Fitting a minibinder to urease subunit gamma

This site on urease subunit gamma posed a problem of mixed chemistry. Its helices exposed methionine, alanine, leucine and phenylalanine, while charged side chains and loop backbone lay close by. A binder had to cover the nonpolar surface without depriving those polar groups of partners.

Target sequence: MHLMPREQEKLMIVVAADLARRRQARGLKLNFPESVAIISYELIEGARDGRTVADLMSYGTTLLTRDDVMEGVPEMIHDVQIEATFPDGTKLVTVHDPIR

Starting sequence of the 83-residue minibinder: SRLTNEEFKKIIEELKKEFGKKLKNVEDYKAFAKRVIKRLREKGKDKEDVFFVLFWLYRFFGKYMSDEEKSELFEYFMELLNQ

Co-folded model of the target and the binder:
Amino acid sequence: MHLMPREQEKLMIVVAADLARRRQARGLKLNFPESVAIISYELIEGARDGRTVADLMSYGTTLLTRDDVMEGVPEMIHDVQIEATFPDGTKLVTVHDPIR
Amino acid sequence: SRLTNEEFKKIIEELKKEFGKKLKNVEDYKAFAKRVIKRLREKGKDKEDVFFVLFWLYRFFGKYMSDEEKSELFEYFMELLNQ
Repeated sequence: MHLMPREQEKLMIVVAADLARRRQARGLKLNFPESVAIISYELIEGARDGRTVADLMSYGTTLLTRDDVMEGVPEMIHDVQIEATFPDGTKLVTVHDPIR
Repeated sequence: SRLTNEEFKKIIEELKKEFGKKLKNVEDYKAFAKRVIKRLREKGKDKEDVFFVLFWLYRFFGKYMSDEEKSELFEYFMELLNQ
């Protein structure tokens, strides 16, 4: 089966988020790409579940706390941006400063 | 030996120095990724950490590539991961 690049990226996000969640479940603090993967995944799934862009921009700030991540990670993640499929089409979602 | 946030920051800094100069096309992107992954493996990072770095690089380089170039890069990154 041949995947379009957009599908390849989303598959990588799903795998990355799963791995990051398994690490989190072991009590490990997340590094930068692990944190981005979780946030990106939850935005993609939220869009498929029918959340609005506005809702996702708020929701995306609730996913990880400073205690969930390694030192310095909150300050490194300025934005998480993901192309997500909503019931009414594909839209870009940007969450600013997602780890508060 | 998990990939630390500081180790990842160094990879980003190296990328920023070279991007647009030494790194101008998909062949350059492949070479950069190969060099970085070799260093990660020499430092004892596992396949999952290698995957996380390749994931980030794919999304970064992908902003500047056609769909055909993205597919080429994806296939190469899967080859790197399986080594």

All structures and binding changes described here were computed rather than observed in an experiment.

In the starting model, the binder's opening loop and helix 1 lay against the target around Phe32 and Met76. Helix 3 spanned the target surface from Glu9 to Arg23, and helix 4 reached target Pro5, Gln8 and Met12. Each mutant was made from, and compared with, the best design so far, called the incumbent. Its substitutions were carried forward only if it replaced that design.

Asn5Thr changed a helix 1 residue that hydrogen-bonded to the backbone of target Phe32 and rested against Met70, Val73 and Met76. With this substitution applied, predicted binding was reduced. Threonine bonded to the backbone of target Glu71 and touched Gly72 instead. The short, branched side chain probably covered the nonpolar patch less well.

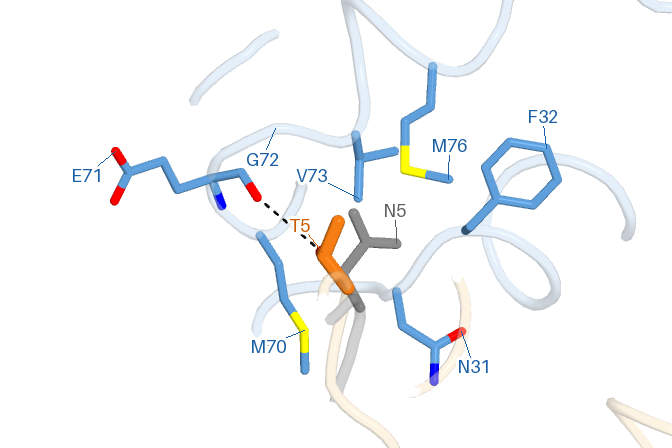
Asn5Thr near target Phe32, Met70, Glu71 and Met76, with the old side chain gray, the new one orange and target residues blue. Each close-up shows one of several predicted models, with close polar atoms joined by dashes; a bond that most other predictions lack is treated as absent in the text.

Arg59His, in helix 3, replaced an arginine that formed a salt bridge with target Glu9 and a hydrogen bond to the Gln81 backbone. The substitution left computed binding essentially as it was, and the incumbent stayed. Histidine made only a hydrogen bond to Glu9, which suggested that the ion pair, perhaps screened by water, contributed little.

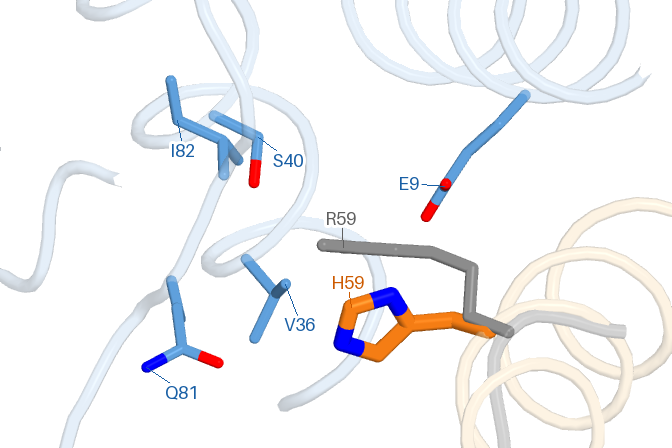
Arg59His beside target Glu9, Ser40 and Gln81.

Arg2Lys/Asn5Asp altered both Asn5, on the methionine patch, and the loop residue Arg2, which paired with target Glu34, bonded to the Lys29 backbone and lay against Leu28. Carrying both, the binder formed a far weaker predicted interaction than the incumbent. Lysine kept the polar links but traded target Leu28 for Met70. Aspartate lost target Met70 and Val73, and binder Phe8 came away from target Phe32 and Pro33. A carboxylate on a nonpolar patch may have been costly, although neither substitution was tested alone.

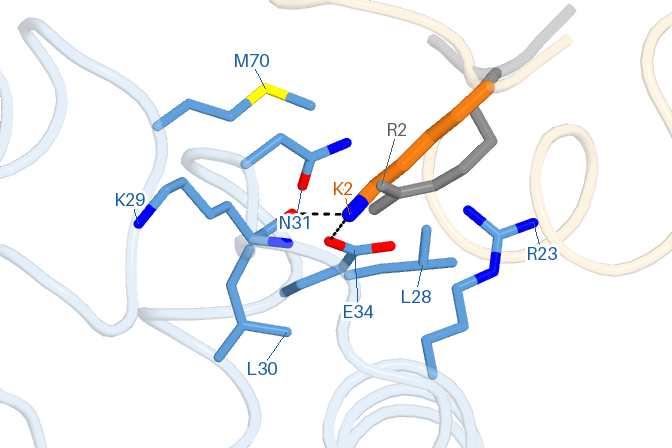
Arg2Lys among target Leu28, Lys29, Glu34 and Met70.

Arg2Leu put a nonpolar side chain in place of the arginine that linked target Leu28, Lys29 and Glu34. The predicted verdict was an impaired binder. Leucine touched only target Arg23. Removing a positive charge near that residue apparently did not repay the lost salt bridge, hydrogen bond and packing.

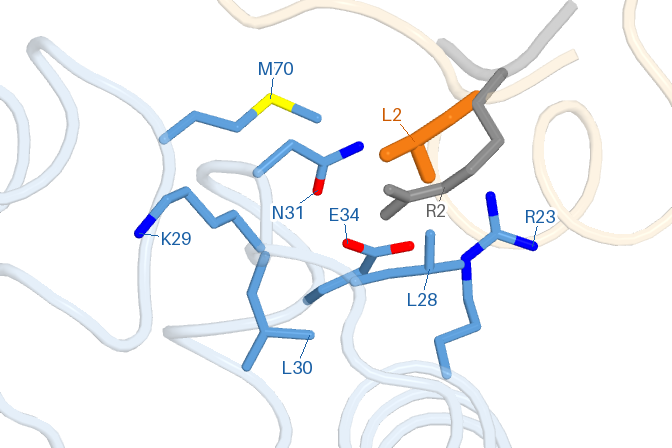
Arg2Leu with target Arg23, Leu28, Lys29 and Glu34.

Tyr58Ala removed a helix 3 ring that hydrogen-bonded to target Gln8 and lay over Glu9 and Met12. With alanine in place, modelled binding was about the same, and the incumbent was kept. Only the Met12 contact remained at this position, so the ring and its hydroxyl seemed to add little net stability.

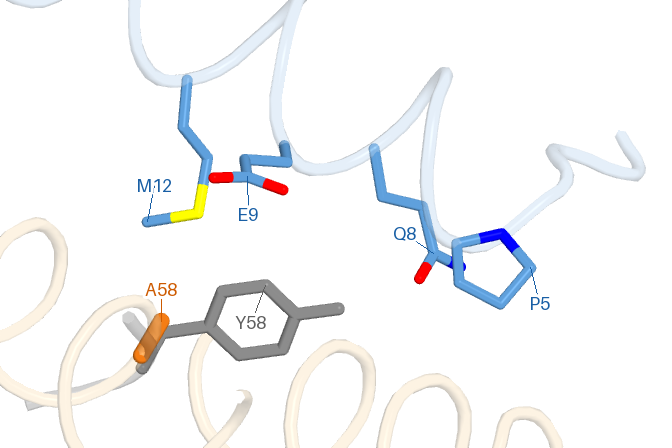
Tyr58Ala facing target Gln8, Glu9 and Met12.

Phe52Leu changed a central helix 3 residue that contacted target Ala16, Leu19, Ala20, Arg23, Pro33 and Glu34. Its effect was to boost predicted binding, and the mutant became the incumbent. Leucine touched just Ala16, Pro33 and Glu34, so added contact could not explain the gain. Possibly the smaller side chain fitted more easily beside the target's charged groups.

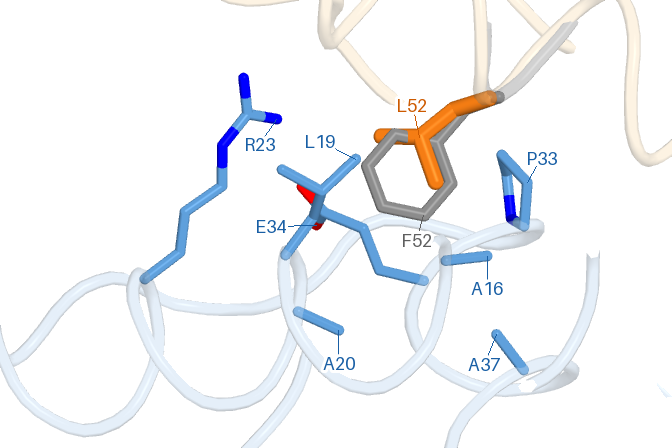
Phe52Leu amid target Ala16, Arg23, Pro33 and Glu34.

Phe51Pro replaced the neighboring ring, which covered target Met12, Val15 and Ala16. The mutant's computed interaction was far weaker than the incumbent's. Proline reached only target Leu19, and new contacts from binder Phe55, Trp56 and Ser71 did not compensate. Proline lacks the amide hydrogen that a helix uses for backbone bonding, so it probably disturbed helix 3 as well as uncovering nonpolar surface.

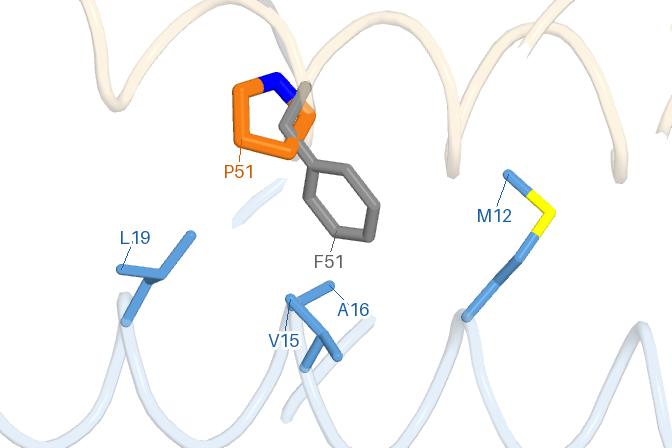
Phe51Pro opposite target Met12, Val15, Ala16 and Leu19.

Trp56Leu/Arg59Ile exchanged a tryptophan lying on target Phe32 and the arginine that now bonded to target Glu9, Ser40 and Gln81. The prediction was a roughly equivalent binder, which was not adopted. Leucine contacted target Phe32, Pro33 and Val36, while isoleucine simply leaned on Glu9. Wider nonpolar contact may have balanced the missing polar bonds, or both changes may have mattered little.

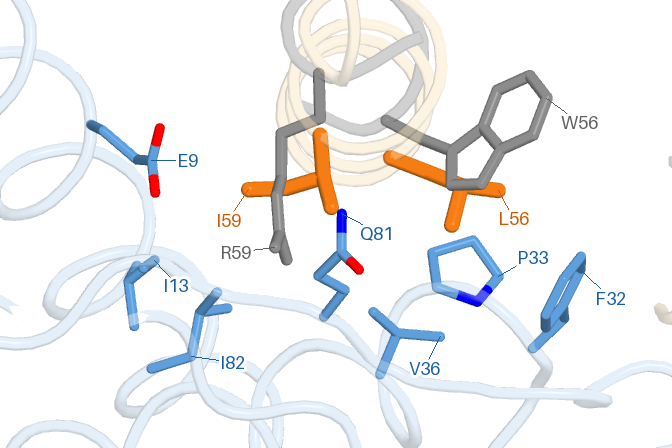
Trp56Leu/Arg59Ile near target Glu9, Phe32, Pro33 and Val36.

Phe51Leu/Glu75Tyr changed the ring over target Met12, Val15 and Ala16, together with a helix 4 glutamate that had no lasting target contact. With the pair applied, expected binding was reduced. Leucine lost Met12, while tyrosine hydrogen-bonded to the backbone of target Met1 and Leu3. Poorer coverage of Met12 was a plausible cause, but the two effects could not be separated.

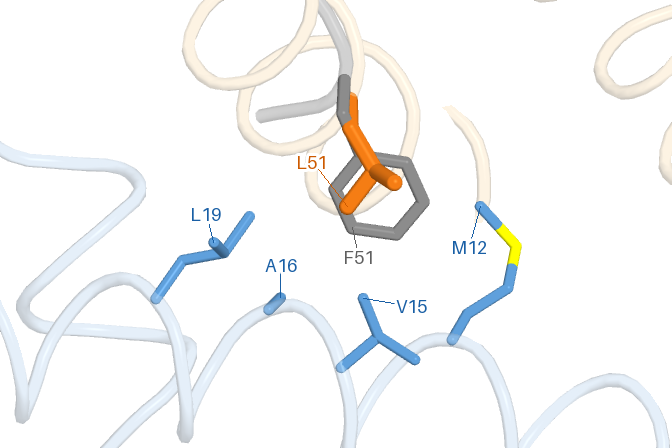
Phe51Leu against target Met12, Val15 and Ala16.

Phe74His altered a helix 4 residue that rested on target Gln8 and Met12. This left predicted binding much as before, and the incumbent stood. Histidine kept Gln8 and lost Met12, a loss perhaps tolerated because binder Phe51 and Phe55 still covered that methionine.

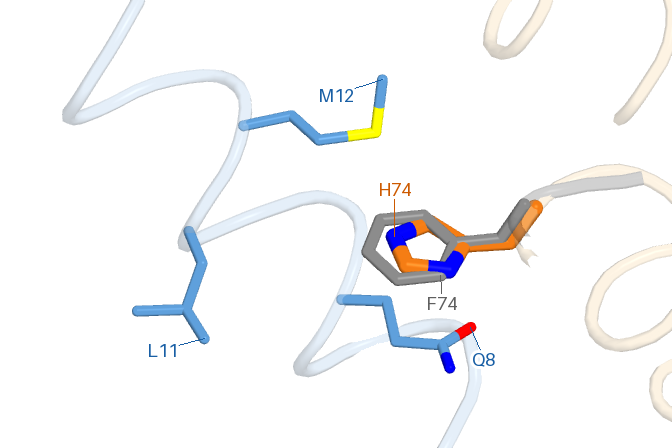
Phe74His beside target Gln8, Leu11 and Met12.

Ile12Tyr enlarged a helix 1 residue that only grazed target Met76 in the incumbent. Carrying tyrosine, the binder formed a stronger predicted interaction and became the new incumbent. The ring settled against Met76, and binder Phe8 gained contact with it too. Methionine's flexible, polarizable side chain packs well against aromatic rings, which likely accounted for the improvement.

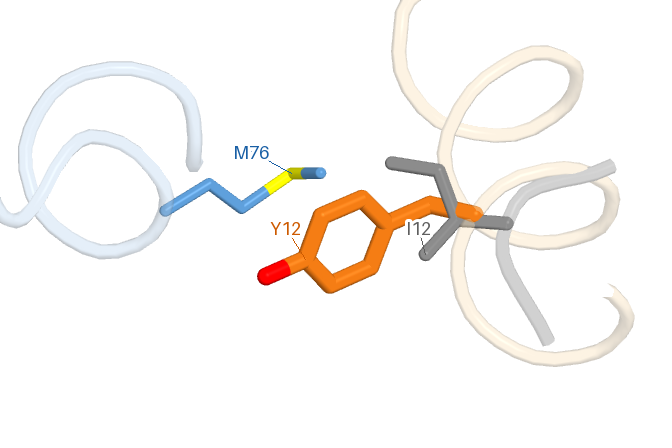
Ile12Tyr next to target Met76.

Leu3Ile/Tyr12Glu changed that tyrosine on target Met76 and a loop leucine whose backbone bonded to target Asn31. The computed verdict was a severely impaired binder. Isoleucine merely brushed target Asn31 and Met70, glutamate found no stable partner, and binder Phe8 lost target Phe32 and Met76. Loss of the aromatic cover and of the loop's hydrogen bond could each have contributed.

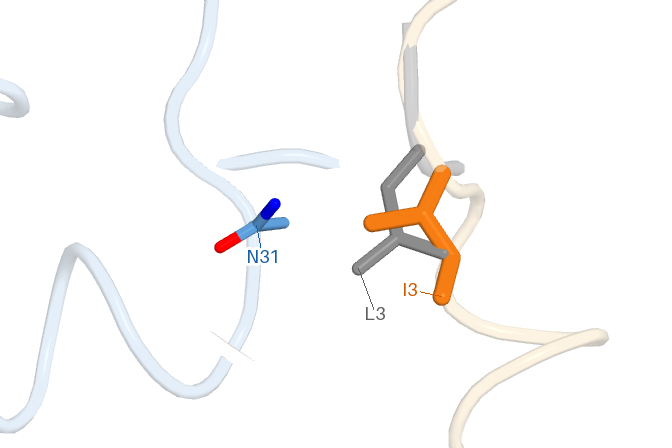
Leu3Ile beside target Asn31.

Leu52Glu introduced a charge where leucine touched target Ala16, Pro33 and Glu34. With this change, modelled binding was greatly reduced. Glutamate formed a salt bridge with target Arg23 and a hydrogen bond to Asn31, but gave up Ala16 and Pro33 and sat against the negative Glu34. Repulsion and the cost of stripping water from a carboxylate probably outweighed the new bonds.

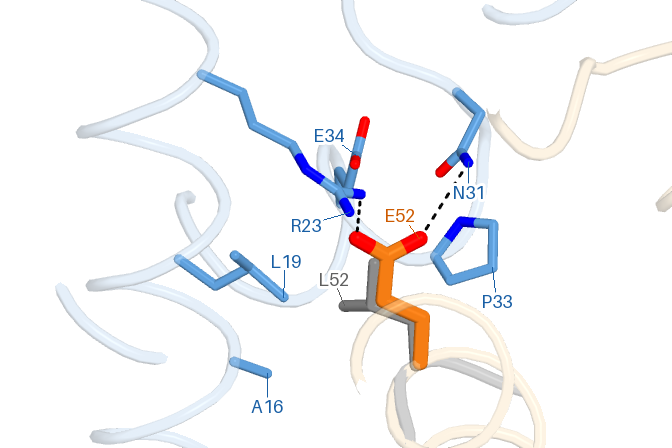
Leu52Glu among target Ala16, Arg23, Asn31 and Glu34.

Arg2Val shortened the loop side chain that contacted target Arg23, Leu28, Lys29 and Glu34. The substitution lowered predicted binding. Valine scarcely reached Arg23, and binder Glu48 lost its salt bridge to that residue. As with leucine, a nonpolar group seemed unable to replace arginine's reach and polar bonds.

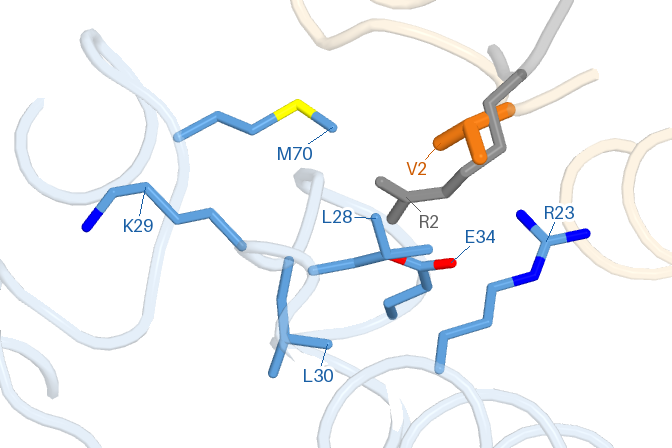
Arg2Val near target Arg23, Leu28, Lys29 and Glu34.

Asp49Asn neutralized a helix 3 carboxylate that paired with target Arg23 but also lay near Glu34. The resulting interaction was computed to be weaker than the incumbent's. Asparagine made only glancing contact with Arg23. Because the two side chains were similar in size, the result suggested that attraction to Arg23 had been worth more than any repulsion from Glu34.

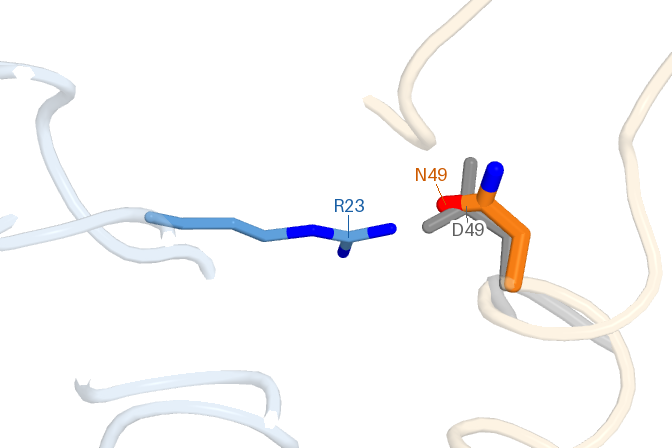
Asp49Asn facing target Arg23.

Thr4Met replaced the loop residue just before helix 1, which made only marginal contact with target Met70. The mutant was predicted to be a much poorer binder. Methionine hardly reached target Asn31, while binder Asn5 lost target Val73 and binder Tyr12 lost target Met76. The residue's own contacts did not explain so large an effect. Threonine often caps the start of a helix, and here it may have held helix 1 in position.

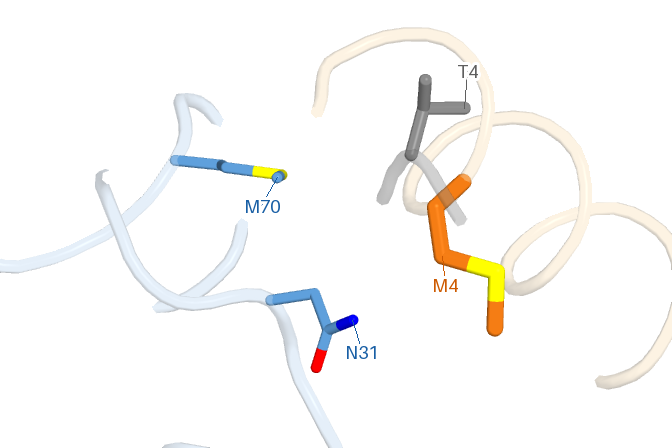
Thr4Met with target Asn31 and Met70.

Phe55Trp enlarged a helix 3 ring seated on target Met12, Ile13, Ala16 and Ala37. With tryptophan installed, expected binding was roughly maintained, and the incumbent remained. The indole added target Pro33 and Val36, but binder Arg59 lost its contacts with target Glu9. The surface apparently had room for a larger ring without any net benefit from it.

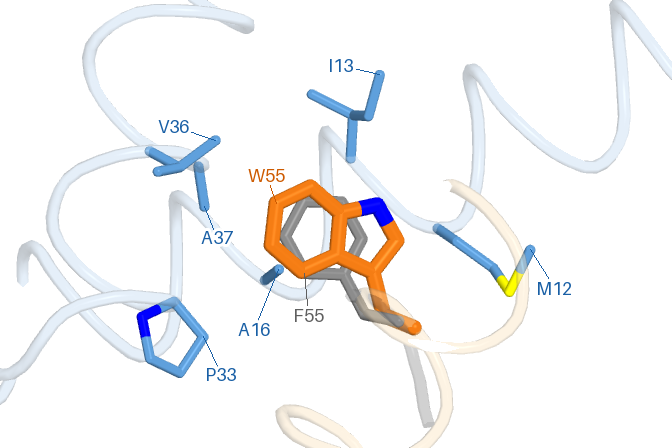
Phe55Trp over target Met12, Ile13, Ala16, Pro33, Val36 and Ala37.

Asn5His/Phe51Tyr changed the asparagine that bonded to the target Phe32 backbone and touched Met70 and Val73, along with the ring on target Met12, Val15, Ala16 and Leu19. Carrying both, the binder formed a stronger predicted interaction than the incumbent and replaced it. Histidine gave up the hydrogen bond but lay against target Met70, Gly72, Val73 and Met76. Tyrosine kept the ring's contacts and added a hydrogen bond to the Met12 backbone. The broader packing, the new bond or both could have produced the gain.

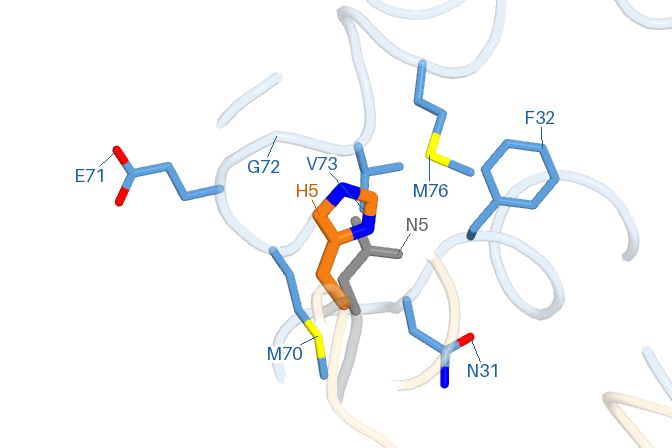
Asn5His against target Met70, Gly72, Val73 and Met76.

The best design overall thus carried Asn5His/Ile12Tyr/Phe51Tyr/Phe52Leu. It was predicted to bind far better than the starting design, and its interface was modelled with confidence.

Final sequence: SRLTHEEFKKIYEELKKEFGKKLKNVEDYKAFAKRVIKRLREKGKDKEDVYLVLFWLYRFFGKYMSDEEKSELFEYFMELLNQ

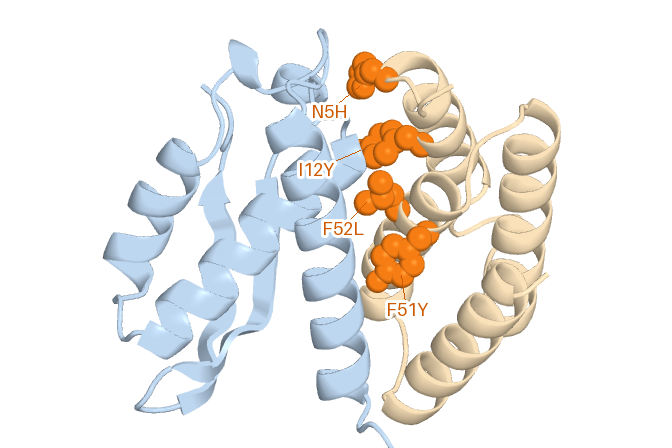
The final complex, with the target pale blue, the binder pale orange and side chains that differ from the start as orange spheres.

The predictions favored a binder that covered two nonpolar regions of the target. On the surface around target Met12, Ala16 and Pro33, helix 3 did best with aromatic rings at binder positions 51 and 55 and the smaller leucine at 52. Around target Met70, Val73 and Met76, helix 1 did best with aromatic residues at 8 and 12 and a side chain at 5 that spanned the patch. Histidine at 5 and tyrosine at 51 were supported only as a pair.

Between these regions, the predictions favored complementary charges, with binder Arg2 meeting target Glu34 and binder Asp49 meeting target Arg23, and an opening loop that retained Leu3 and Thr4. Binder positions 56, 58, 59 and 74 tolerated the replacements tried. The changes to avoid were proline at 51, a carboxylate at 52, threonine at 5, methionine at 4 and loss of charge at 2 or 49. Acidic residues at 5 and 12 were also suspect, although each appeared only in a double mutant.